Mutating a minibinder against a bacterial CARD domain-containing protein

Target sequence: MEQREIELIEQLVGQDSEINALWNQHNEFKKLIDKMEAKSYLSDTETQEVKELKKKKLAGKTKLQALLDKHK

Starting binder, 79 residues: SSERRRRLIRRIRELADTFSNPTIVRILRAMAASGLSESLLQAVVIFFENRSEDFLEEFLEEAGTLEEIIDLLEYVFSD

Predicted complex (target, then binder):
């Protein structure tokens, strides 16, 4: 996500509950993905779990960006 | 209406022709042929018109299959 988008989100989280929720979810998915990818080894199951987490993160990011378009 | 739906399908095909990246072109044409609802067709037009080609290339690589892209856009633009 671009820095200008992050700055706009942070201005809006106090005003828009949907943006706030999506931003919190984005950051939680990022933490989980980063933690799993920092491991030296992932099982096949864990690899699939990371793929699913990345898809959920993409969906939330895409929704968040669509909401930001309304504020531009 | 079936007339508006046909216009949106035509618009998506025209939009596909504006891109140079063949993956973007193929996905847009596939969505035009996929029997999507009128509201989702409108969402496709809006989403692809407002994004750079570089962004769309990364988006499509991360999203996966056509079915997954359709599901994601339906989630994003549903009310």
């Amino acid at each position: 996500m671009e820095q200008r988008e992050i700055e706009l989100i942070e201005q809006l989280v106090g005003q828009d509950s949907e943006i706030n929720a999506l931003w919190n979810q984005h950051n939680e998915f990022k933490k989980l993905i980063d933690k799993m990818e920092a491991k030296s080894y992932l099982s096949d199951t864990e690899t699939q779990e990371v793929k699913e987490l990345k898809k959920k993160k993409l969906a939330g990011k895409t929704k968040l960006q669509a909401l930001l378009d309304k504020h531009k | 209406s079936s007339e508006r739906r046909r216009r949106l399908i035509r618009r998506i095909r025209e939009l596909a022709d504006t891109f140079s990246n063949p993956t973007i072109v193929r996905i847009l044409r596939a969505m035009a042929a996929s029997g999507l609802s009128e509201s989702l067709l409108q969402a496709v037009v809006i989403f692809f018109e407002n994004r750079s080609e570089d962004f769309l290339e990364e988006f499509l690589e991360e999203a996966g299959t056509l079915e997954e892209i359709i599901d994601l856009l339906e989630y994003v633009f549903s009310d």

The site considered here is a helical surface of the target: K51, E52, K55, L58, A59, K61, T62, K63, Q65, A66 and D69. It mixes charged side chains, mostly lysines, with a leucine and smaller or polar residues. Nothing here has been assayed; all structures and effects on binding are model predictions.

Each variant is made from, and compared with, the template, meaning the best design so far. Mutations and numbered positions always refer to the binder. The first template is the starting binder, which the model cannot place on the target with confidence.

The first variant changes F to R at position 47 in helix 3, along with D to E at position 71 and Y to Q at position 75 in helix 5. It ranks worse. Two aromatic rings give way to flexible polar side chains, leaving less hydrophobic surface to bury. Neither design has a reliable pose, however, and the three effects cannot be separated.

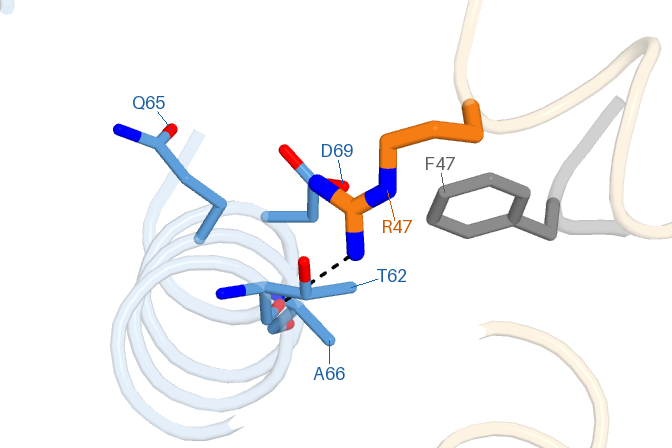
Close-up of F to R at position 47, with the old side chain in gray, the new one in orange, and target T62, Q65, A66 and D69 in blue. These views use one predicted model apiece and draw its polar contacts as dashes; only those that persist from model to model count as bonds in the text.

With R to I at position 51, in the loop between helices 3 and 4, computed binding goes down. A long, positively charged side chain becomes a branched hydrocarbon that cannot form salt bridges. The loop may need arginine's charge or reach, though there is no dependable interface to confirm this.

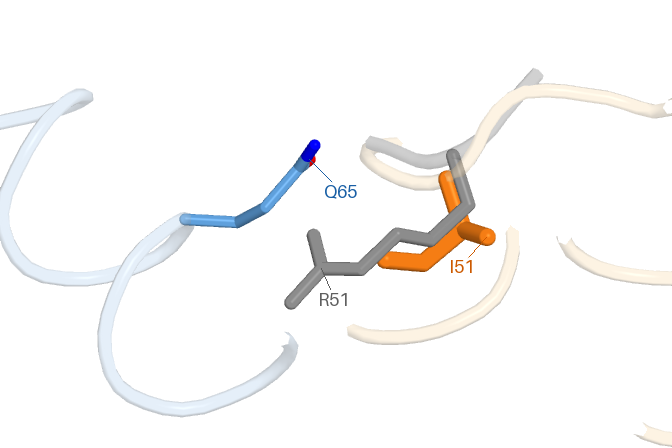
R to I at position 51 with target Q65, the old binder laid onto the new pose.

Combining R to L at position 51 with E to W at position 68 and L to H at position 72, both in helix 5, is predicted to weaken binding. Two charges disappear, a bulky ring arrives, and a hydrophobic position turns polar. Placement stays uncertain, so none of these can be tied to a lost contact.

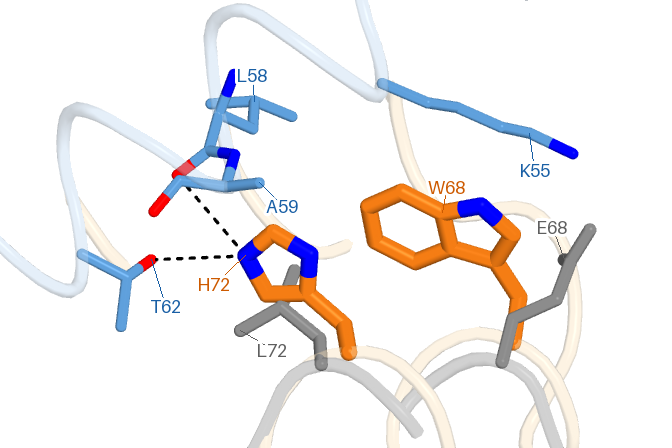
L to H at position 72 and E to W at position 68, with target K55, L58, A59 and T62.

A variant with F to A at position 59, in helix 4, underperforms in silico. Alanine suits a helix but keeps only a methyl group where the ring was. The ring probably supplies useful packing, although without a trustworthy pose it is unclear whether that is against the target or within the binder.

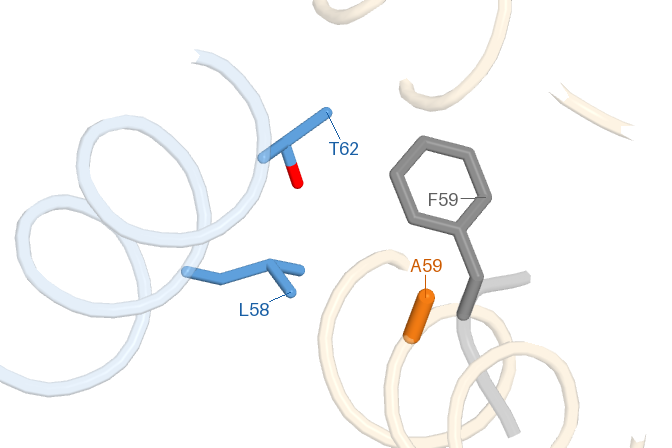
F to A at position 59, with target L58 and T62.

Changing F to K at position 59, Y to F at position 75 and S to A at position 78, near the C terminus, ranks worse. The latter two mutations each remove a hydroxyl, while the first puts a charge in place of a ring. Losing that ring may again matter, but no binding mode emerges to test the idea.

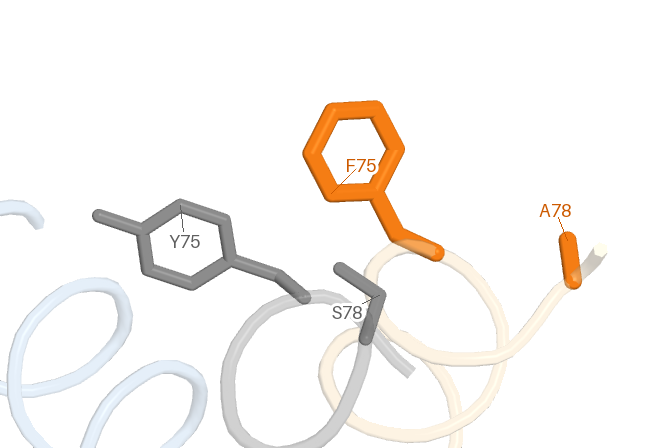
Y to F at position 75 and S to A at position 78, the old binder laid onto the new pose, with no target residue close enough to draw.

The next variant carries R to Q at position 51, E to S at position 68 and V to I at position 76 in helix 5. It is predicted to impair binding. Glutamine and serine can form hydrogen bonds but lack the charges they replace, and isoleucine adds a little bulk. The complex is still too uncertain to show which matters.

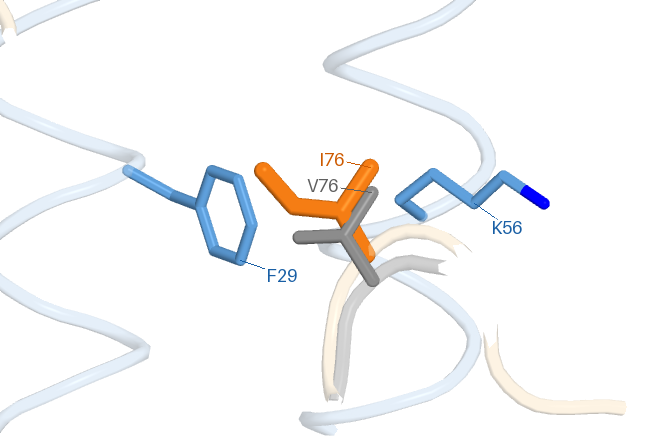
V to I at position 76 with target F29 and K56, the old binder laid onto the new pose.

R to S at position 51, joined by E to F at position 62 and A to N at position 63 in helix 4, sends computed binding down. Two more charges are removed, and asparagine is generally less favorable in a helix than alanine. These are possible costs only, since the binder finds no settled position.

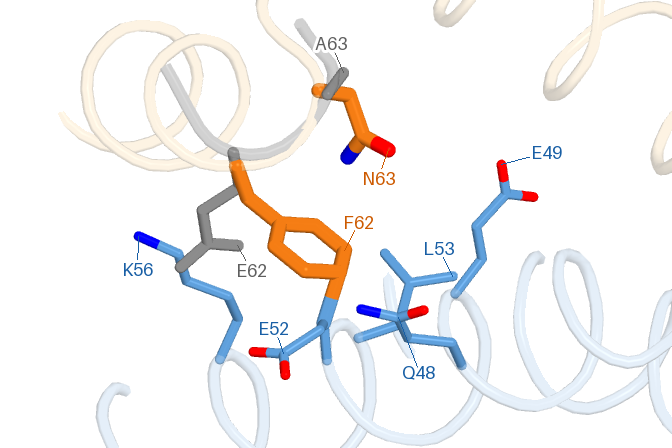
E to F at position 62 and A to N at position 63 with target Q48, E49, E52, L53 and K56, the old binder laid onto the new pose.

A design with R to Y at position 51, F to D at position 55 in helix 4 and V to Q at position 76 underperforms the template in silico. Two hydrophobic side chains become polar and the loop loses its arginine. That could cost packing or charge pairing, but there are no reliable contacts to compare.

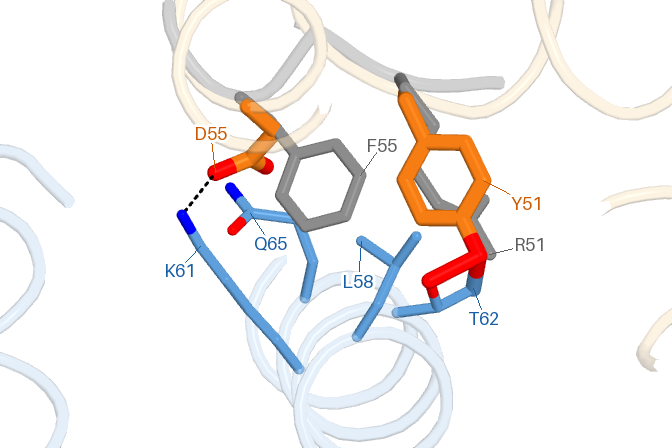
R to Y at position 51 and F to D at position 55 with target L58, K61, T62 and Q65, the old binder laid onto the new pose.

L to V at position 72, on its own, leaves the ranking about where it was. Valine is a carbon smaller and still hydrophobic. The position appears to tolerate that trimming, though the pose remains unresolved and the mutation is not kept.

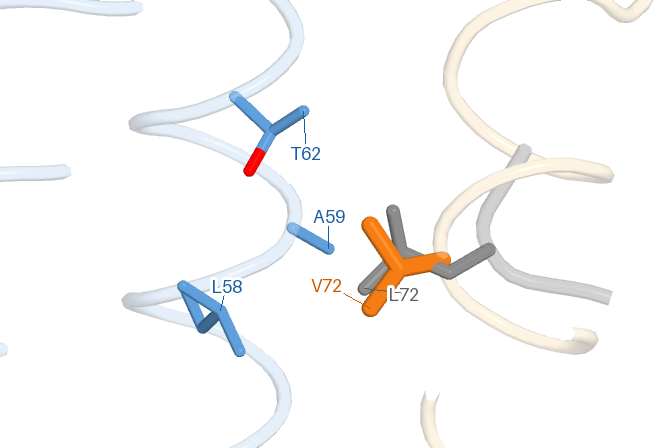
L to V at position 72, with target L58, A59 and T62.

S to E at position 20, in a loop early in the chain, makes essentially no difference to computed binding. An extra negative charge could suit a lysine-rich target, but here it brings no well-defined pose. The template keeps its serine.

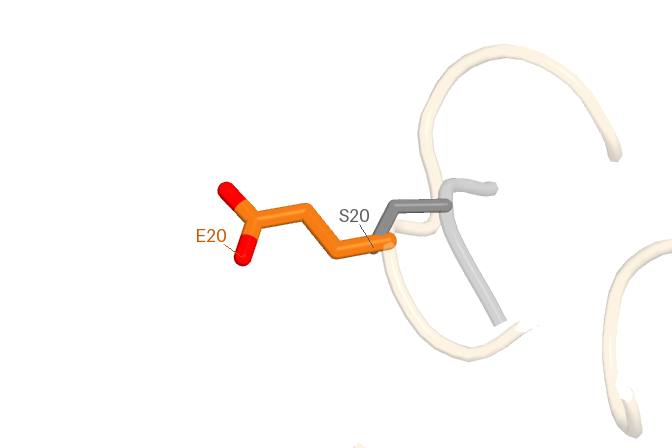
S to E at position 20, with no target residue close enough to draw.

Together, R to N at position 51, F to Y at position 59 and S to W at position 78 are predicted to weaken binding. The ring at position 59 survives with an added hydroxyl, and the tail gains a large aromatic group. Docking is again uncertain. Every variant so far that removes binder R51 has fallen behind, although only the isoleucine variant isolates that position.

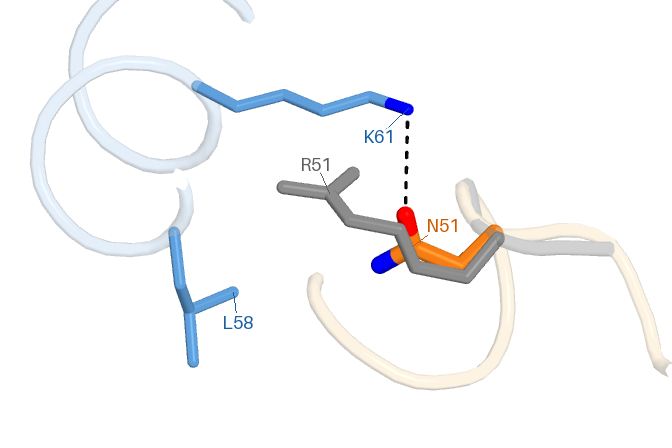
R to N at position 51 with target L58 and K61, the old binder laid onto the new pose.

The single mutation L to Q at position 72 ranks worse. Glutamine is close to leucine in size but ends in a polar amide. Since the smaller valine is tolerated, hydrophobic character seems to count for more here than exact size, an inference from the rankings because the pose is unreliable.

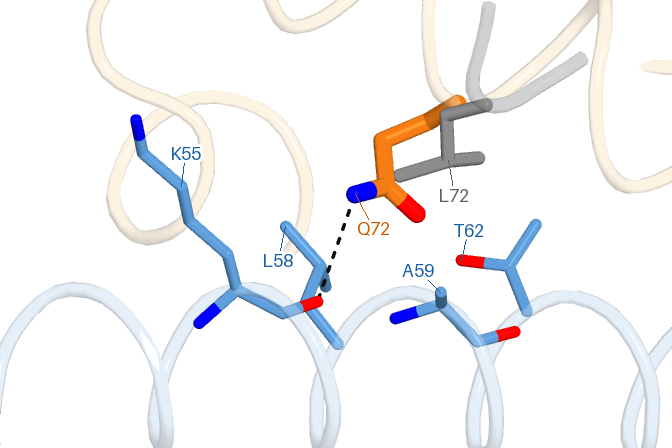
L to Q at position 72, with target K55, L58, A59 and T62.

When L to Q at position 72 is accompanied by E to M at position 68 and Y to R at position 75, computed binding goes down. The glutamine alone could account for this. Helix 5 also becomes more positive, which may be unhelpful near lysines, but the model offers no firm placement to check.

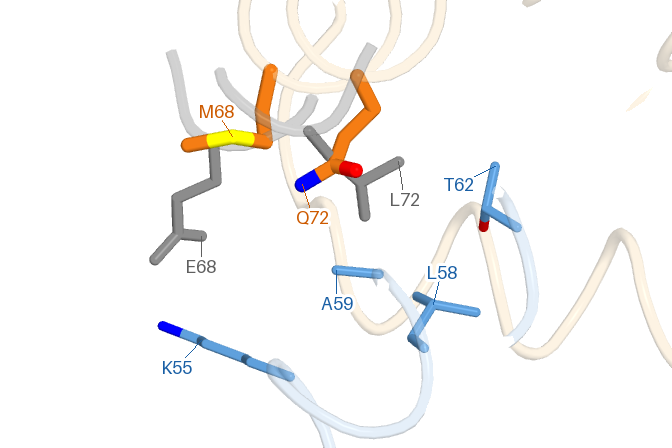
L to Q at position 72 and E to M at position 68, with target K55, L58, A59 and T62.

Another variant makes A to G at position 43 in helix 3, E to D at position 68 and D to E at position 71. It ranks far better and becomes the template, with all three mutations carried forward. The binder now has a credible pose, in which its D68 forms a salt bridge with target K55. Its G43 and E71 make no steady contact with the target.

Net charge is unchanged: one acidic side chain is shortened and the other lengthened. The placement of the carboxylates may therefore be what counts, or glycine may alter how the binder's helices pack. No variant separates these possibilities.

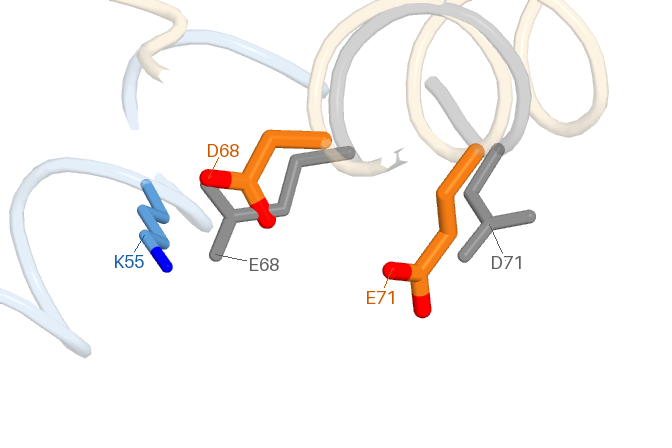
E to D at position 68 and D to E at position 71, with target K55.

L to V at position 66, in helix 5, is predicted to impair binding. Neither side chain touches the target consistently, and the variant even gains a backbone hydrogen bond between binder V76 and target K63. The contacts do not explain the drop. Valine may support the binder's own fold less well.

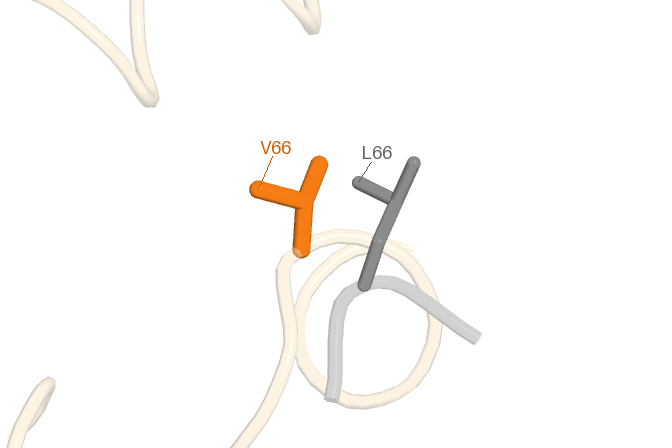
L to V at position 66, with no target residue close enough to draw.

With E to N at position 62, L to T at position 72 and Y to E at position 75, the design ranks far worse. The model can no longer place it reliably. In the template, binder E62 only grazes target L58, but binder L72 rests on target L58, A59 and T62, and binder Y75 lies against target A59 and K63.

Threonine brings a hydroxyl to that largely nonpolar patch, and glutamate replaces a broad ring with a charge. Poorer packing is a plausible cause and agrees with the glutamine result at position 72, though no single mutation can be blamed.

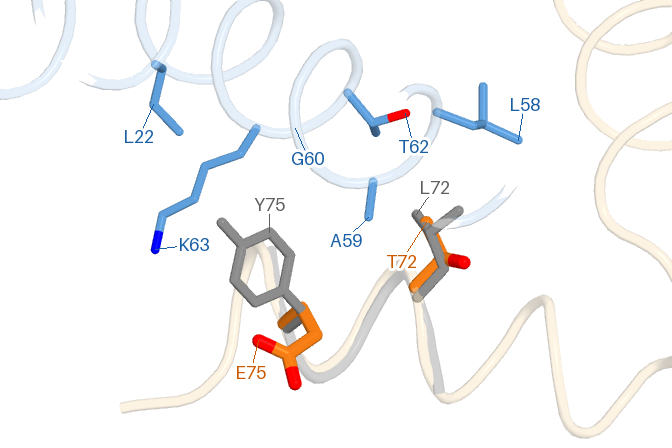
Y to E at position 75 and L to T at position 72 with target L22, L58, A59, G60, T62 and K63, the variant laid onto the template's pose.

A variant with I to S at position 46 in helix 3, L to V at position 72 and Y to Q at position 75 outperforms the template in silico. It takes over as template with all three mutations. The pose shifts: binder V72 covers target K55, L58 and A59, where leucine covered L58, A59 and T62. Binder Q75 keeps tyrosine's contact with target A59 and meets target K63 through a backbone hydrogen bond instead of packing. Position 46 has no steady target contact before or after.

Elsewhere, binder E62 gains a salt bridge with target K61 and binder D68 settles against target K55, while binder E71 comes close to the like charge of target E52. Three contacts go: binder R51 with target D69, binder F59 with target T62, and binder V76 with target K63. Smaller, uncharged side chains may let helix 5 seat differently. Valine alone was neutral in the starting binder, so the gain may depend on its companions or on the new template.

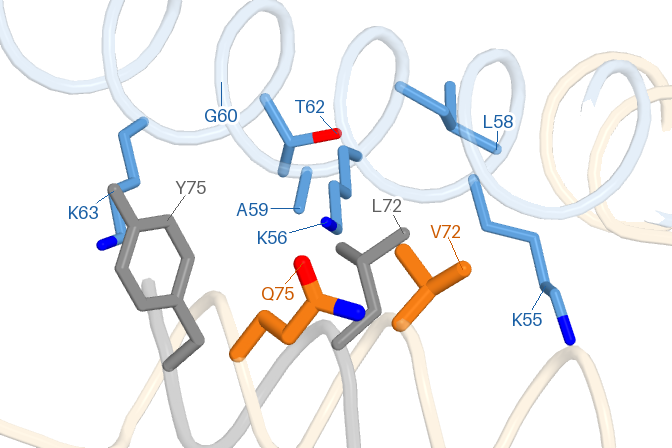
Y to Q at position 75 and L to V at position 72, with target K55, L58, A59, T62 and K63 among the residues drawn.

S to G at position 52, in the loop beside binder R51, is predicted to strengthen binding, and the mutation is kept. Neither residue holds a contact with the target. However, binder R51 recovers its salt bridge with target D69 and binder F47 gains packing against target Q65 and A66, while the hydrogen bond between binder Q75 and target K63 is lost. Glycine allows backbone angles that serine disfavors, which may help the loop bring these neighbors to the target.

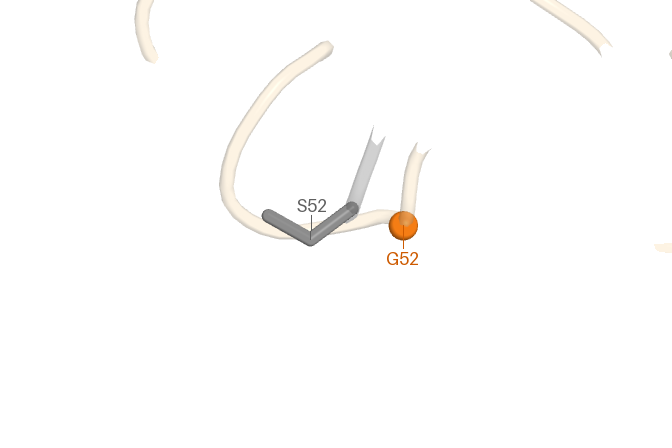
S to G at position 52, the old binder laid onto the new pose, with no target residue close enough to draw.

This variant is the best overall. It ranks far better than the start and has a confidently predicted interface. It carries G43, S46, G52, D68, E71, V72 and Q75.

Final binder: SSERRRRLIRRIRELADTFSNPTIVRILRAMAASGLSESLLQGVVSFFENRGEDFLEEFLEEAGTLEDIIEVLEQVFSD

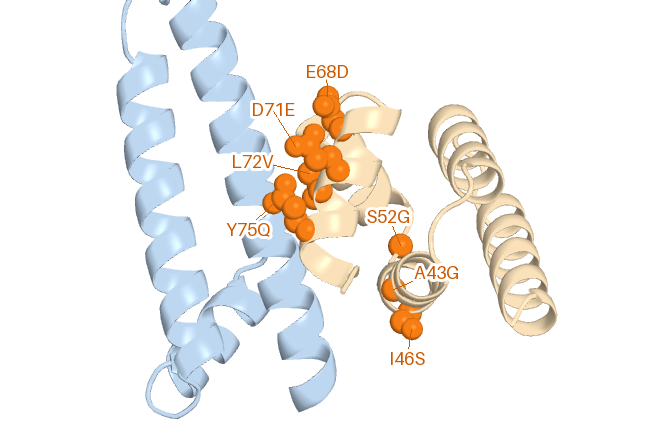
The whole final complex, target in pale blue and binder in pale orange, with side chains that differ from the start as orange spheres.

Against this target, the predictions favor a hydrophobic center over target L58, A59, T62 and A66. Binder V72 packs against target K55, L58 and A59, and its position appears to need a nonpolar side chain such as valine or leucine. Binder V76 covers target A59, T62 and K63, with the neutral Q75 also on target A59. Phenylalanines supply the rest: binder F59 on target L58 and T62, binder F77 on target T62 and A66, binder F47 on target T62, Q65 and A66, and binder F55 on target Q65.

Around this center, the modelled interface favors complementary charges. Binder D68 pairs with target K51 and K55, binder E71 with target K55 despite its closeness to target E52, and binder E62 with target K61. At the other end, binder R51 pairs with target D69, apparently helped by glycine at position 52.

The predictions argue against polar residues at position 72, stripping the ring from position 59 and replacing the arginine at position 51, though the single mutations behind this were made before a pose was established. They also disfavor shortening binder L66 to valine: as positions 52 and 66 both suggest, a residue can affect computed binding without touching the target.